# Mutations in a minibinder against a DUF4142 domain-containing protein

The target was a DUF4142 domain-containing protein from an Anaerolineae bacterium, possibly one domain of the full protein. Its binding site was a helical surface that mixed hydrophobic side chains with polar and charged ones, many of them acidic.

Target sequence: MPTLSTYLVLLRRISKLRRRHLLTTCLLLCLTLLAGCANQPAAATPTPSPFPTFDLSELPPPGGETPPEPIAPPDVQAYLAEVASYASPSIIAAAPEFSVERLDGIVATLEAVSVPPEMIPAHETLLKGFRTIVEGRRIHVENIGDGAQQAEARSLTDFGQLLLQEHVQIVNAYLAALGATPVP

Starting binder, 71 residues with two helices: RRLRRQLRWLMRLFRRAFRQLIRRRRRARRRRQRAGRPSGAQRQRAAREQEEEERGFFRAFFRLMRLLLSS

In silico complex, binder last:
């Protein structure tokens, strides 16, 4: 008499195989959409962020060495100072090893930050990074003996860490665009 | 379109994370070679662990995609 456990194991095997094919098919569809929608972009330029890019084509070419003209507005400076301790290279490198409690505290603190409109995409990326790491750390501590869950948890913390790095790139792209604005 | 930019951004994130996974696999393979020649059973176990790791990677990526689309 086959047990319910044997039936569930068999279904998991069949489901596993189909999931792998479904994931491959979804990945191929995403790649096809990318290829169909965009011709090969010219190489090594930074990719556009989720917020609008500045139009630099109307600017005169800069002279030799000009002093940087505008610094960020005061509300942006205050924001960057407020989140600086969460976006440092040492914090980004260590964040996947933080406890769930520490990460929950960081997320709560970042949720309370006053965010200028220009920084909303950067701040959302920072929050998503820490939220993704928290989720990965929770899966890790709750599922110690489950290899599949540990693999998923490891990948979630990797993705979260890359999102923290992306926050820095969004901020630096904003500051670079300000530095490229000519002096009136 | 906004969706096309988000998909490009997600695919870049995917490629960066996948490269990190591959680098970790190379590092782990070197450590096992230092420990001696693996048996046939050890190679089978490592292959199953690699498949499990790949599935976990794709599951994590799709979870992240759902979170981004829902917010």
């Amino acid at each position: 008499m086959p047990t319910l456990s044997t039936y569930l194991v068999l279904l998991r095997r069949i489901s596993k195989l189909r999931r792998r094919h479904l994931l491959t098919t979804c990945l191929l569809l995403c790649l096809t959409l990318l290829a169909g929608c965009a011709n090969q972009p010219a190489a090594a330029t930074p990719t556009p962020s989720p917020f609008p890019t500045f139009d630099l084509s109307e600017l005169p070419p800069p002279g030799g060495e000009t002093p940087p003209e505008p610094i960020a507005p005061p509300d942006v400076q205050a924001y960057l100072a407020e989140v600086a301790s969460y976006a440092s290279p040492s914090i980004i490198a260590a964040a996947p090893e933080f406890s769930v409690e520490r990460l929950d505290g960081i997320v709560a603190t970042l949720e309370a930050v006053s965010v200028p409109p220009e920084m909303i995409p950067a701040h959302e990326t920072l929050l998503k990074g820490f939220r993704t790491i928290v989720e990965g750390r929770r899966i890790h501590v709750e599922n110690i003996g489950d290899g599949a869950q540990q693999a998923e948890a490891r990948s979630l913390t990797d993705f979260g860490q890359l999102l923290l790095q992306e926050h820095v790139q969004i901020v630096n792209a904003y500051l670079a665009a300000l530095g490229a604005t000519p002096v009136p | 379109r906004r969706l096309r930019r988000q998909l490009r951004w997600l695919m870049r994130l995917f490629r960066r994370a996948f490269r990190q996974l591959i680098r970790r696999r190379r590092r782990a393979r070197r450590r096992r070679q230092r420990a001696g020649r693996p048996s046939g059973a050890q190679r089978q176990r490592a292959a199953r662990e690699q498949e499990e790791e790949e599935r976990g990677f794709f599951r994590a990526f799709f979870r992240l995609m759902r979170l981004l689309l829902s917010s």

All structures and effects on binding described here came from computational prediction, not from laboratory measurement.

Initially, binder L13 and A17 on helix 1 and F57, A60, F61 and L64 on helix 2 surrounded target F159. Binder R16, R24, R59 and R63 formed salt bridges with acidic residues around this patch. Each step mutated the working design, meaning the best design up to that point.

## Step 1: E53→S/F57→M/L64→F/L68→G

Relative to the working design, E53→S/F57→M/L64→F/L68→G was predicted to make the interaction far weaker. On helix 2, binder E53 had grazed target A151, F57 and L64 had rested against target F159, and L68 against target K128. The variant could not be placed reliably, so the loss could not be traced to any one mutation. The starting design was kept.

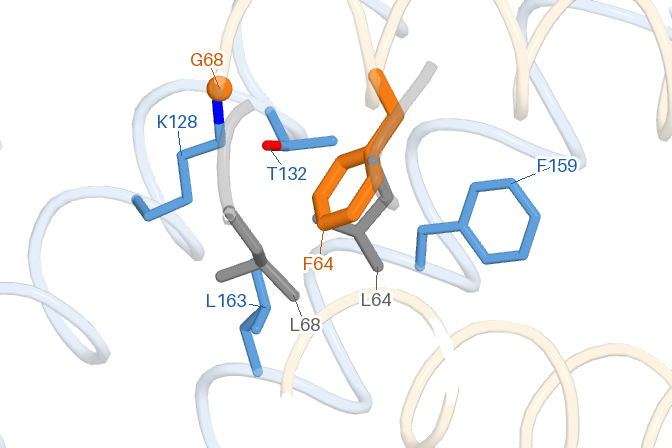
L64→F and L68→G, with old side chains in gray, new ones in orange and target K128, T132, F159 and L163 in blue. Here and below, any dashes link polar atoms that lie close in one sampled model; only those that persist from model to model count as bonds in the text.

## Step 2: R23→Q

Variant R23→Q behaved in the model as a binder roughly equivalent to the working design. Neither side chain at this helix 1 position made lasting contact, which probably made the charge dispensable. The pose shifted and binder M11 met target C30, but the mutation was not adopted.

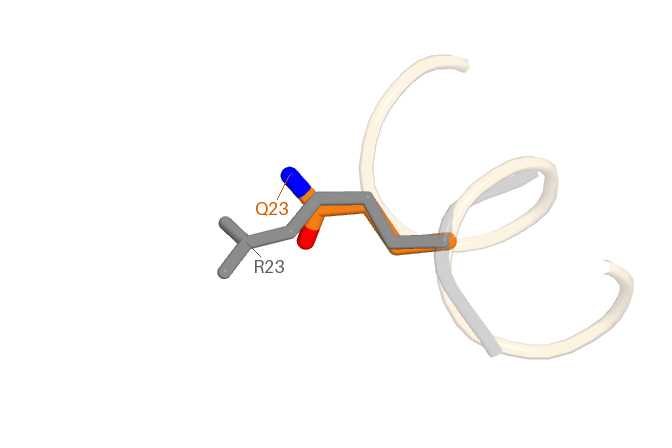
R23→Q, with the old binder overlaid on the new pose and no target residue near enough to draw.

## Step 3: M11→A/E52→Q/F58→D/S70→A

With M11→A/E52→Q/F58→D/S70→A in the binder, the complex was expected to be less stable. Binder positions 11 and 70 had no persistent contacts before or after. Q52 stayed against target G147 but lost the hydrogen bond to the target A148 backbone, and D58 gave up the phenylalanine's contact with target L23. Binder W9 also lost its hydrogen bond to target E166. Replacing a hydrophobic contact with a carboxylate was a plausible cause, though not an isolated one. The set was dropped.

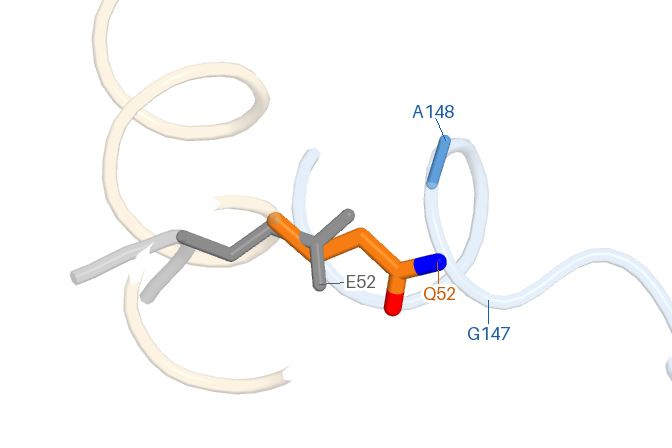
E52→Q beside target G147 and A148.

## Step 4: E53→L

E53→L yielded a binder predicted to grip the target far less firmly, and it was discarded. The glutamate had only brushed target A151, yet the variant had no dependable pose, a result the contacts did not explain. Step 1 had also removed this glutamate, suggesting that it mattered in some way beyond direct packing.

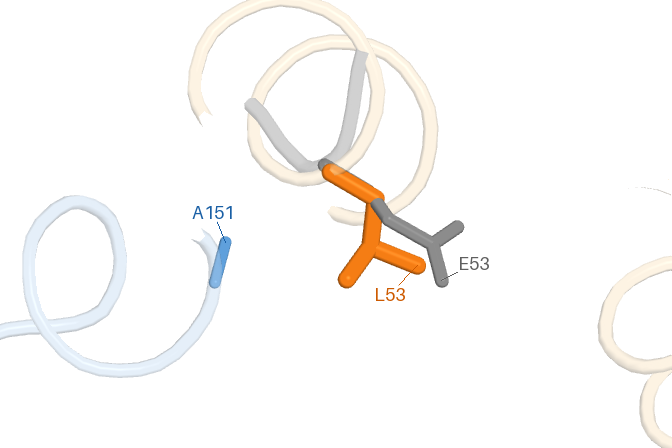
E53→L near target A151, with the variant overlaid on the earlier design's pose.

## Step 5: A17→F

If tested, A17→F was expected to come out behind the working design. The helix 1 alanine had touched target F159, whereas the ring also reached target S155, D158 and L162. However, the pose shifted, and binder L13 and R16 both lost hold of target L162. The bulky ring apparently gained its contacts at its neighbours' expense, and alanine was retained.

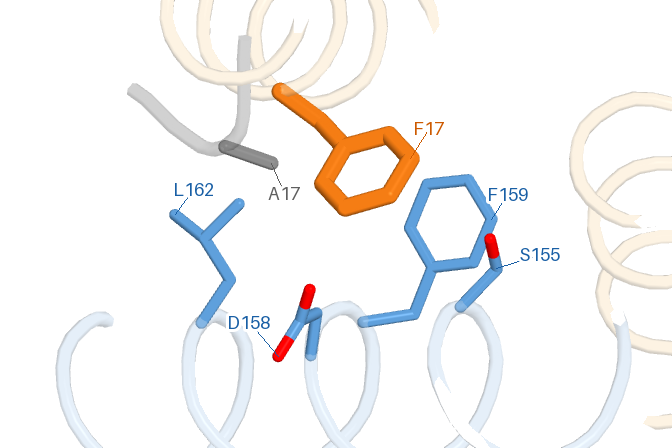
A17→F among target S155, D158, F159 and L162.

## Step 6: Q20→I

For Q20→I, the computed result was much tighter binding. The helix 1 glutamine had only skimmed target D158 and L162, while isoleucine settled against both in an adjusted pose. A branched hydrocarbon probably suited the target leucine and the aspartate's methylene group better than a flexible, polar amide did. Q20→I entered the working design.

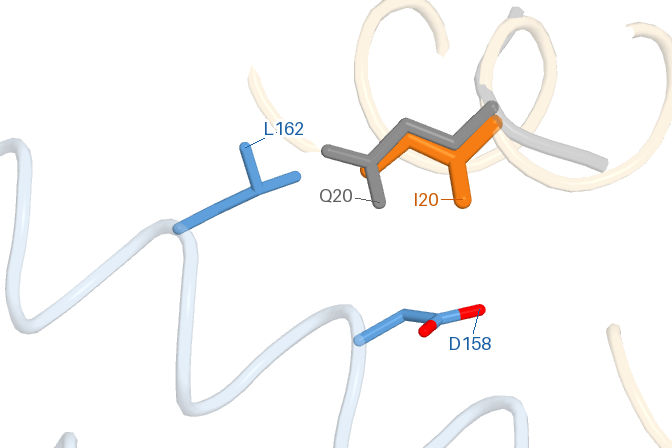
Q20→I with target D158 and L162, the old binder overlaid on the new pose.

## Step 7: E52→N

Relative to the working design, E52→N left the predicted interaction about as strong as before. Asparagine lay against target G147 and A148 as glutamate had, suggesting that this helix 2 contact required neither the charge nor the longer side chain. The mutation was not carried forward.

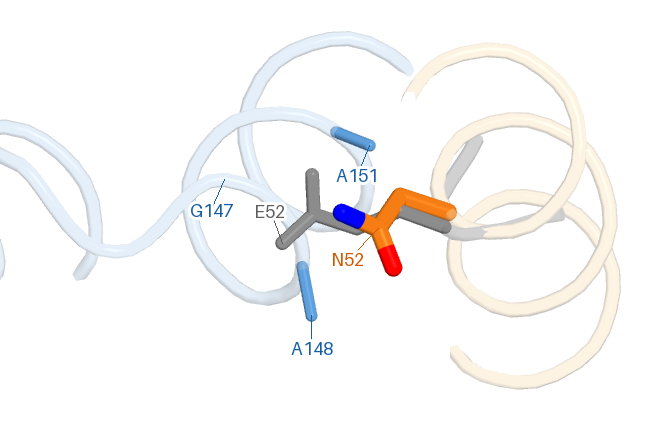
E52→N with target G147, A148 and A151, the old binder overlaid on the new pose.

## Step 8: L64→F

Variant L64→F behaved in the model as an improved binder. Leucine had contacted target F159, and phenylalanine extended from helix 2 to target T132 and L163 as well. As the pose moved, binder L67 met target T132 and E135, while binder L13 left target F159. The ring probably filled space that leucine could not reach. L64→F was adopted, although it had been part of the unsuccessful combination in step 1.

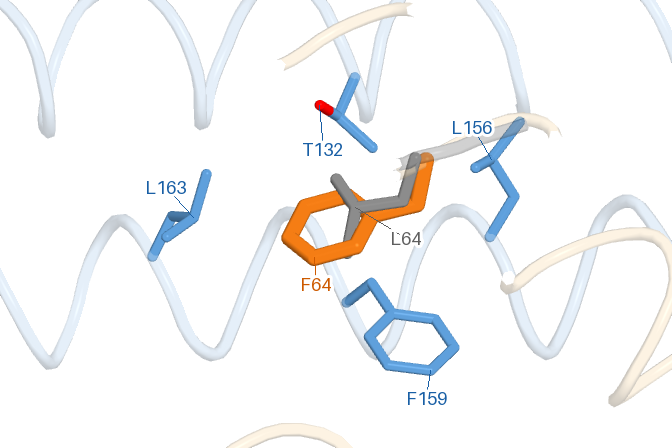
L64→F with target T132, L156, F159 and L163, the old binder overlaid on the new pose.

## Step 9: E52→T/F62→Y/R63→A/L67→Y

Once the binder acquired E52→T/F62→Y/R63→A/L67→Y, the complex was predicted to be far less stable. Binder E52 had contacted target G147 and A148, F62 target L33, and L67 target T132 and E135. Binder R63 had lain against target I139 and L156 while forming salt bridges with target E135 and E152. Alanine could not form those bridges, making it a likely contributor, but no reliable pose emerged and the effects could not be separated. The set was rejected.

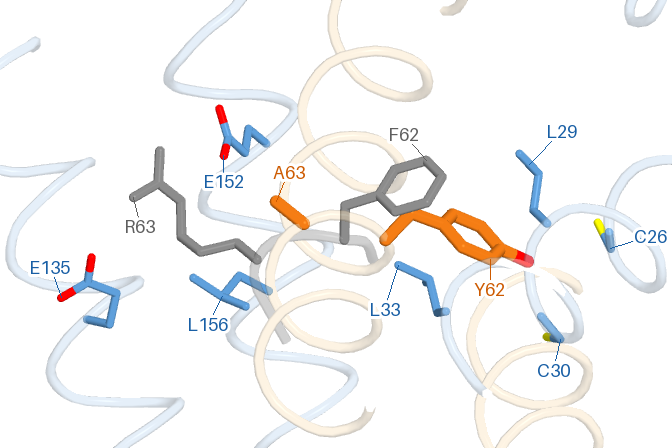
R63→A and F62→Y with target C26, L29, C30, L33, E135, E152 and L156, the variant overlaid on the earlier design's pose.

## Step 10: R37→L

R37→L gave a binder modelled to hold the target less firmly. This loop position made no sustained contact in either form. The pose shifted, pairing binder E53 with target R154 but separating binder W9 from target L163 and binder F57 from target S155. These mixed changes offered no clear explanation, and arginine was kept.

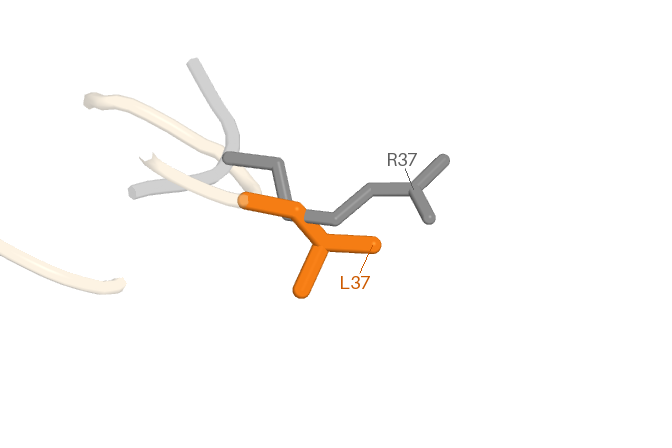
R37→L, with the old binder overlaid on the new pose and no target residue within drawing range.

## Step 11: E52→Q

In a test, E52→Q was expected to finish about level with the working design. Glutamine preserved the contacts with target G147 and A148, including the hydrogen bond to the A148 backbone. As in step 7, the negative charge appeared unnecessary. The working design was unchanged.

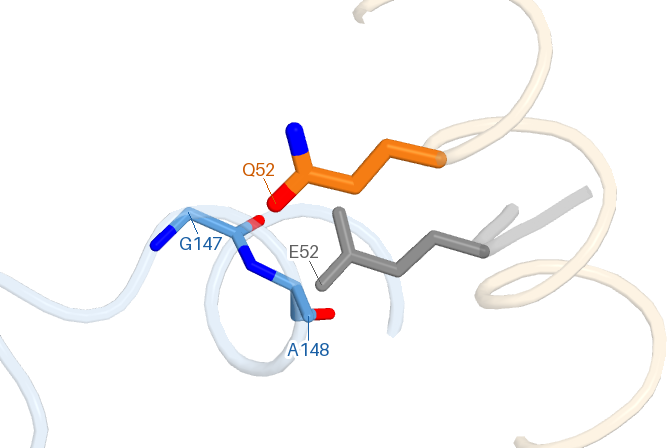
E52→Q next to target G147 and A148.

## Step 12: L69→E

The computation for L69→E gave weaker binding. This helix 2 leucine had touched target C37, whereas glutamate met target L8 and formed a salt bridge with target R12. In the shifted pose, binder F57, R63 and F64 lost contact with target S155, I139 and T132, respectively. The new ion pair and some gains along helix 1 apparently did not repay that lost packing, and leucine stayed.

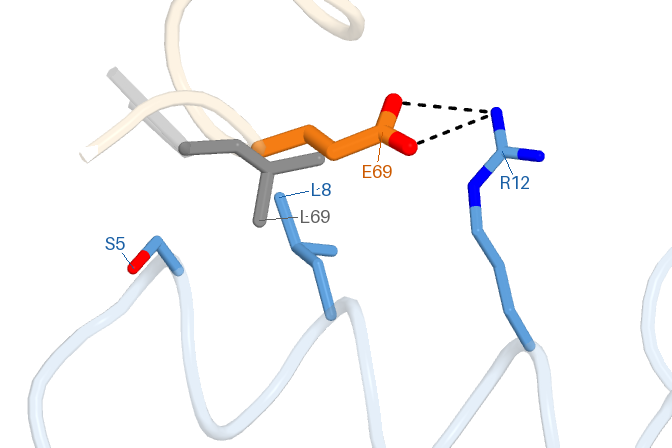
L69→E with target S5, L8 and R12, the old binder overlaid on the new pose.

## Step 13: W9→L/E52→Q/L67→I/L68→V

Relative to the working design, W9→L/E52→Q/L67→I/L68→V made the predicted interaction stronger. Binder W9 had touched target L163 and hydrogen-bonded to target E166. L9 simply rested against that glutamate, and binder L13 took up the contact with target L163. Binder I67 kept target T132 and exchanged target E135 for K128, while Q52 and V68 preserved the earlier interactions at their positions. Binder S70 gained a backbone hydrogen bond with target K128, and binder I20 left target D158.

Because E52→Q alone had been neutral, the gain probably involved the other mutations, though none could be credited individually. All four were carried forward.

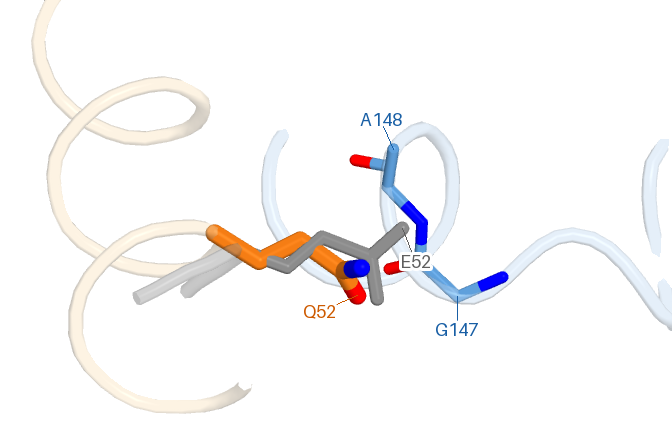
E52→Q alongside target G147 and A148.

## Step 14: F14→Y

Variant F14→Y behaved in the model as a compromised binder. The helix 1 phenylalanine had made only glancing contact with target L27 and F159. Tyrosine pressed against target L27 and C30, but the pose moved and binder F64 lost target T132. The added hydroxyl may have been poorly suited to these nonpolar surroundings. Phenylalanine was retained.

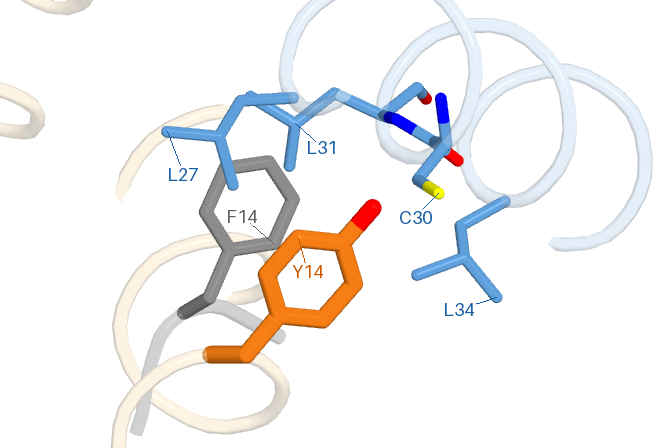
F14→Y with target L27, C30, L31 and L34, the old binder overlaid on the new pose.

## Step 15: S70→A

With S70→A, the complex was expected to be about as stable as before. This loop residue kept its backbone hydrogen bond with target K128, which evidently needed no serine hydroxyl. Binder R16 lost its hydrogen bond to target Q165 without apparent cost. The mutation was not adopted.

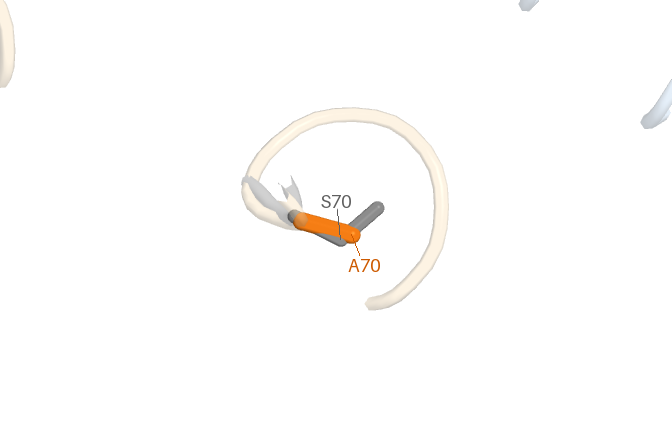
S70→A, with the old binder overlaid on the new pose and no target residue close enough to show.

## Step 16: R16→M

R16→M produced a binder predicted to grip the target far less firmly. Methionine maintained the helix 1 contact with target L162 but lost the hydrogen bond to target Q165, and binder R63 slipped off target I139. Since that bond had also vanished harmlessly in step 15, the loss of positive charge near target E166 may have mattered more. Arginine was kept.

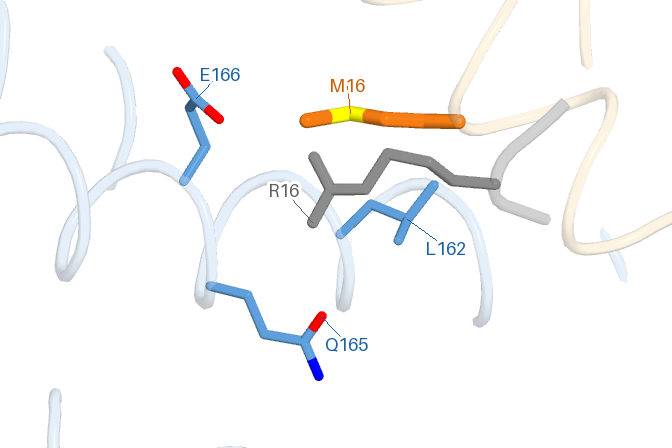
R16→M beside target L162, Q165 and E166.

## Step 17: A17→G

If tested, A17→G was expected to come out roughly even with the working design. Without the methyl group that had touched target F159, glycine only grazed target F159 and L162. Binder I20 regained target D158, while binder L13 lost target L163. Together with step 5, this suggested that small size mattered more here than the contact itself. Alanine remained.

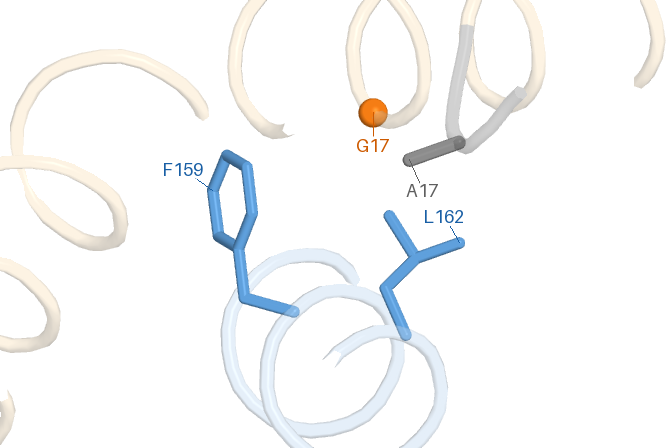
A17→G near target F159 and L162.

## Step 18: L13→F/A17→N/A60→K/F61→V

For L13→F/A17→N/A60→K/F61→V, computed binding was far weaker. Binder L13 had contacted target L163, A17 and F61 target F159, and A60 had nestled among target E152, S155, L156 and F159. Larger, polar replacements for the two alanines may have crowded the interface, but without a trustworthy pose or matching single mutations the cause remained uncertain. The set was discarded.

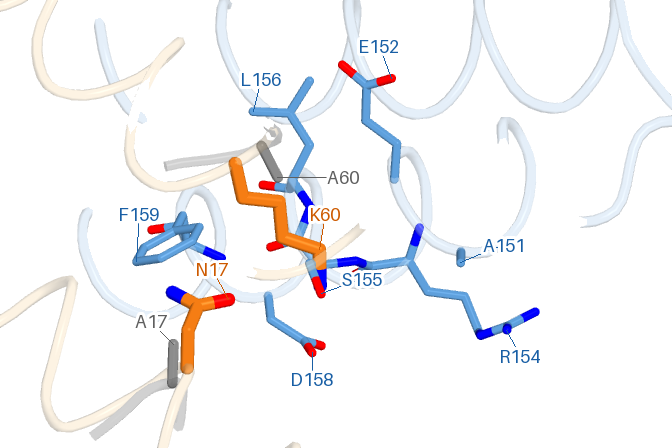
A60→K and A17→N with target A151, E152, R154, S155, L156, D158 and F159, the variant overlaid on the earlier design's pose.

## Final design: W9→L/Q20→I/E52→Q/L64→F/L67→I/L68→V

The best design combined the mutations from steps 6, 8 and 13. It was predicted to bind far better than the start, and its interface was modelled with confidence.

Final sequence: RRLRRQLRLLMRLFRRAFRILIRRRRRARRRRQRAGRPSGAQRQRAAREQEQEERGFFRAFFRFMRIVLSS

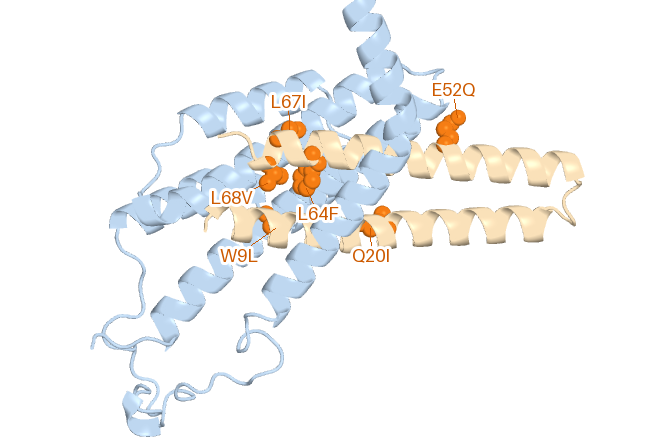
The whole final complex, with the target in pale blue, the binder in pale orange and side chains that differ from the start as orange spheres.

The predictions favored a hydrophobic core over target F159, L162 and L163. The clearest individual preferences were for isoleucine at binder position 20 and phenylalanine at 64. Aromatic F57 and F61 and compact A60 completed the binder's core, although none was mutated alone, and position 17 suited alanine or glycine. Aliphatic residues at binder positions 9, 67 and 68 were favored only as part of a group.

Around the core, the modelled interface paired binder R24 with target D158, R59 with target E152, and R63 with target E135 and E152. Single mutations supported keeping binder R16 and E53 in particular, along with R37. Binder position 52 accepted glutamate, glutamine or asparagine against target G147 and A148.

The predictions disfavored a bulky ring at binder position 17, tyrosine at 14 and glutamate at 69. Each made new local contacts, but each also shifted the binder and gave up packing that was already in place.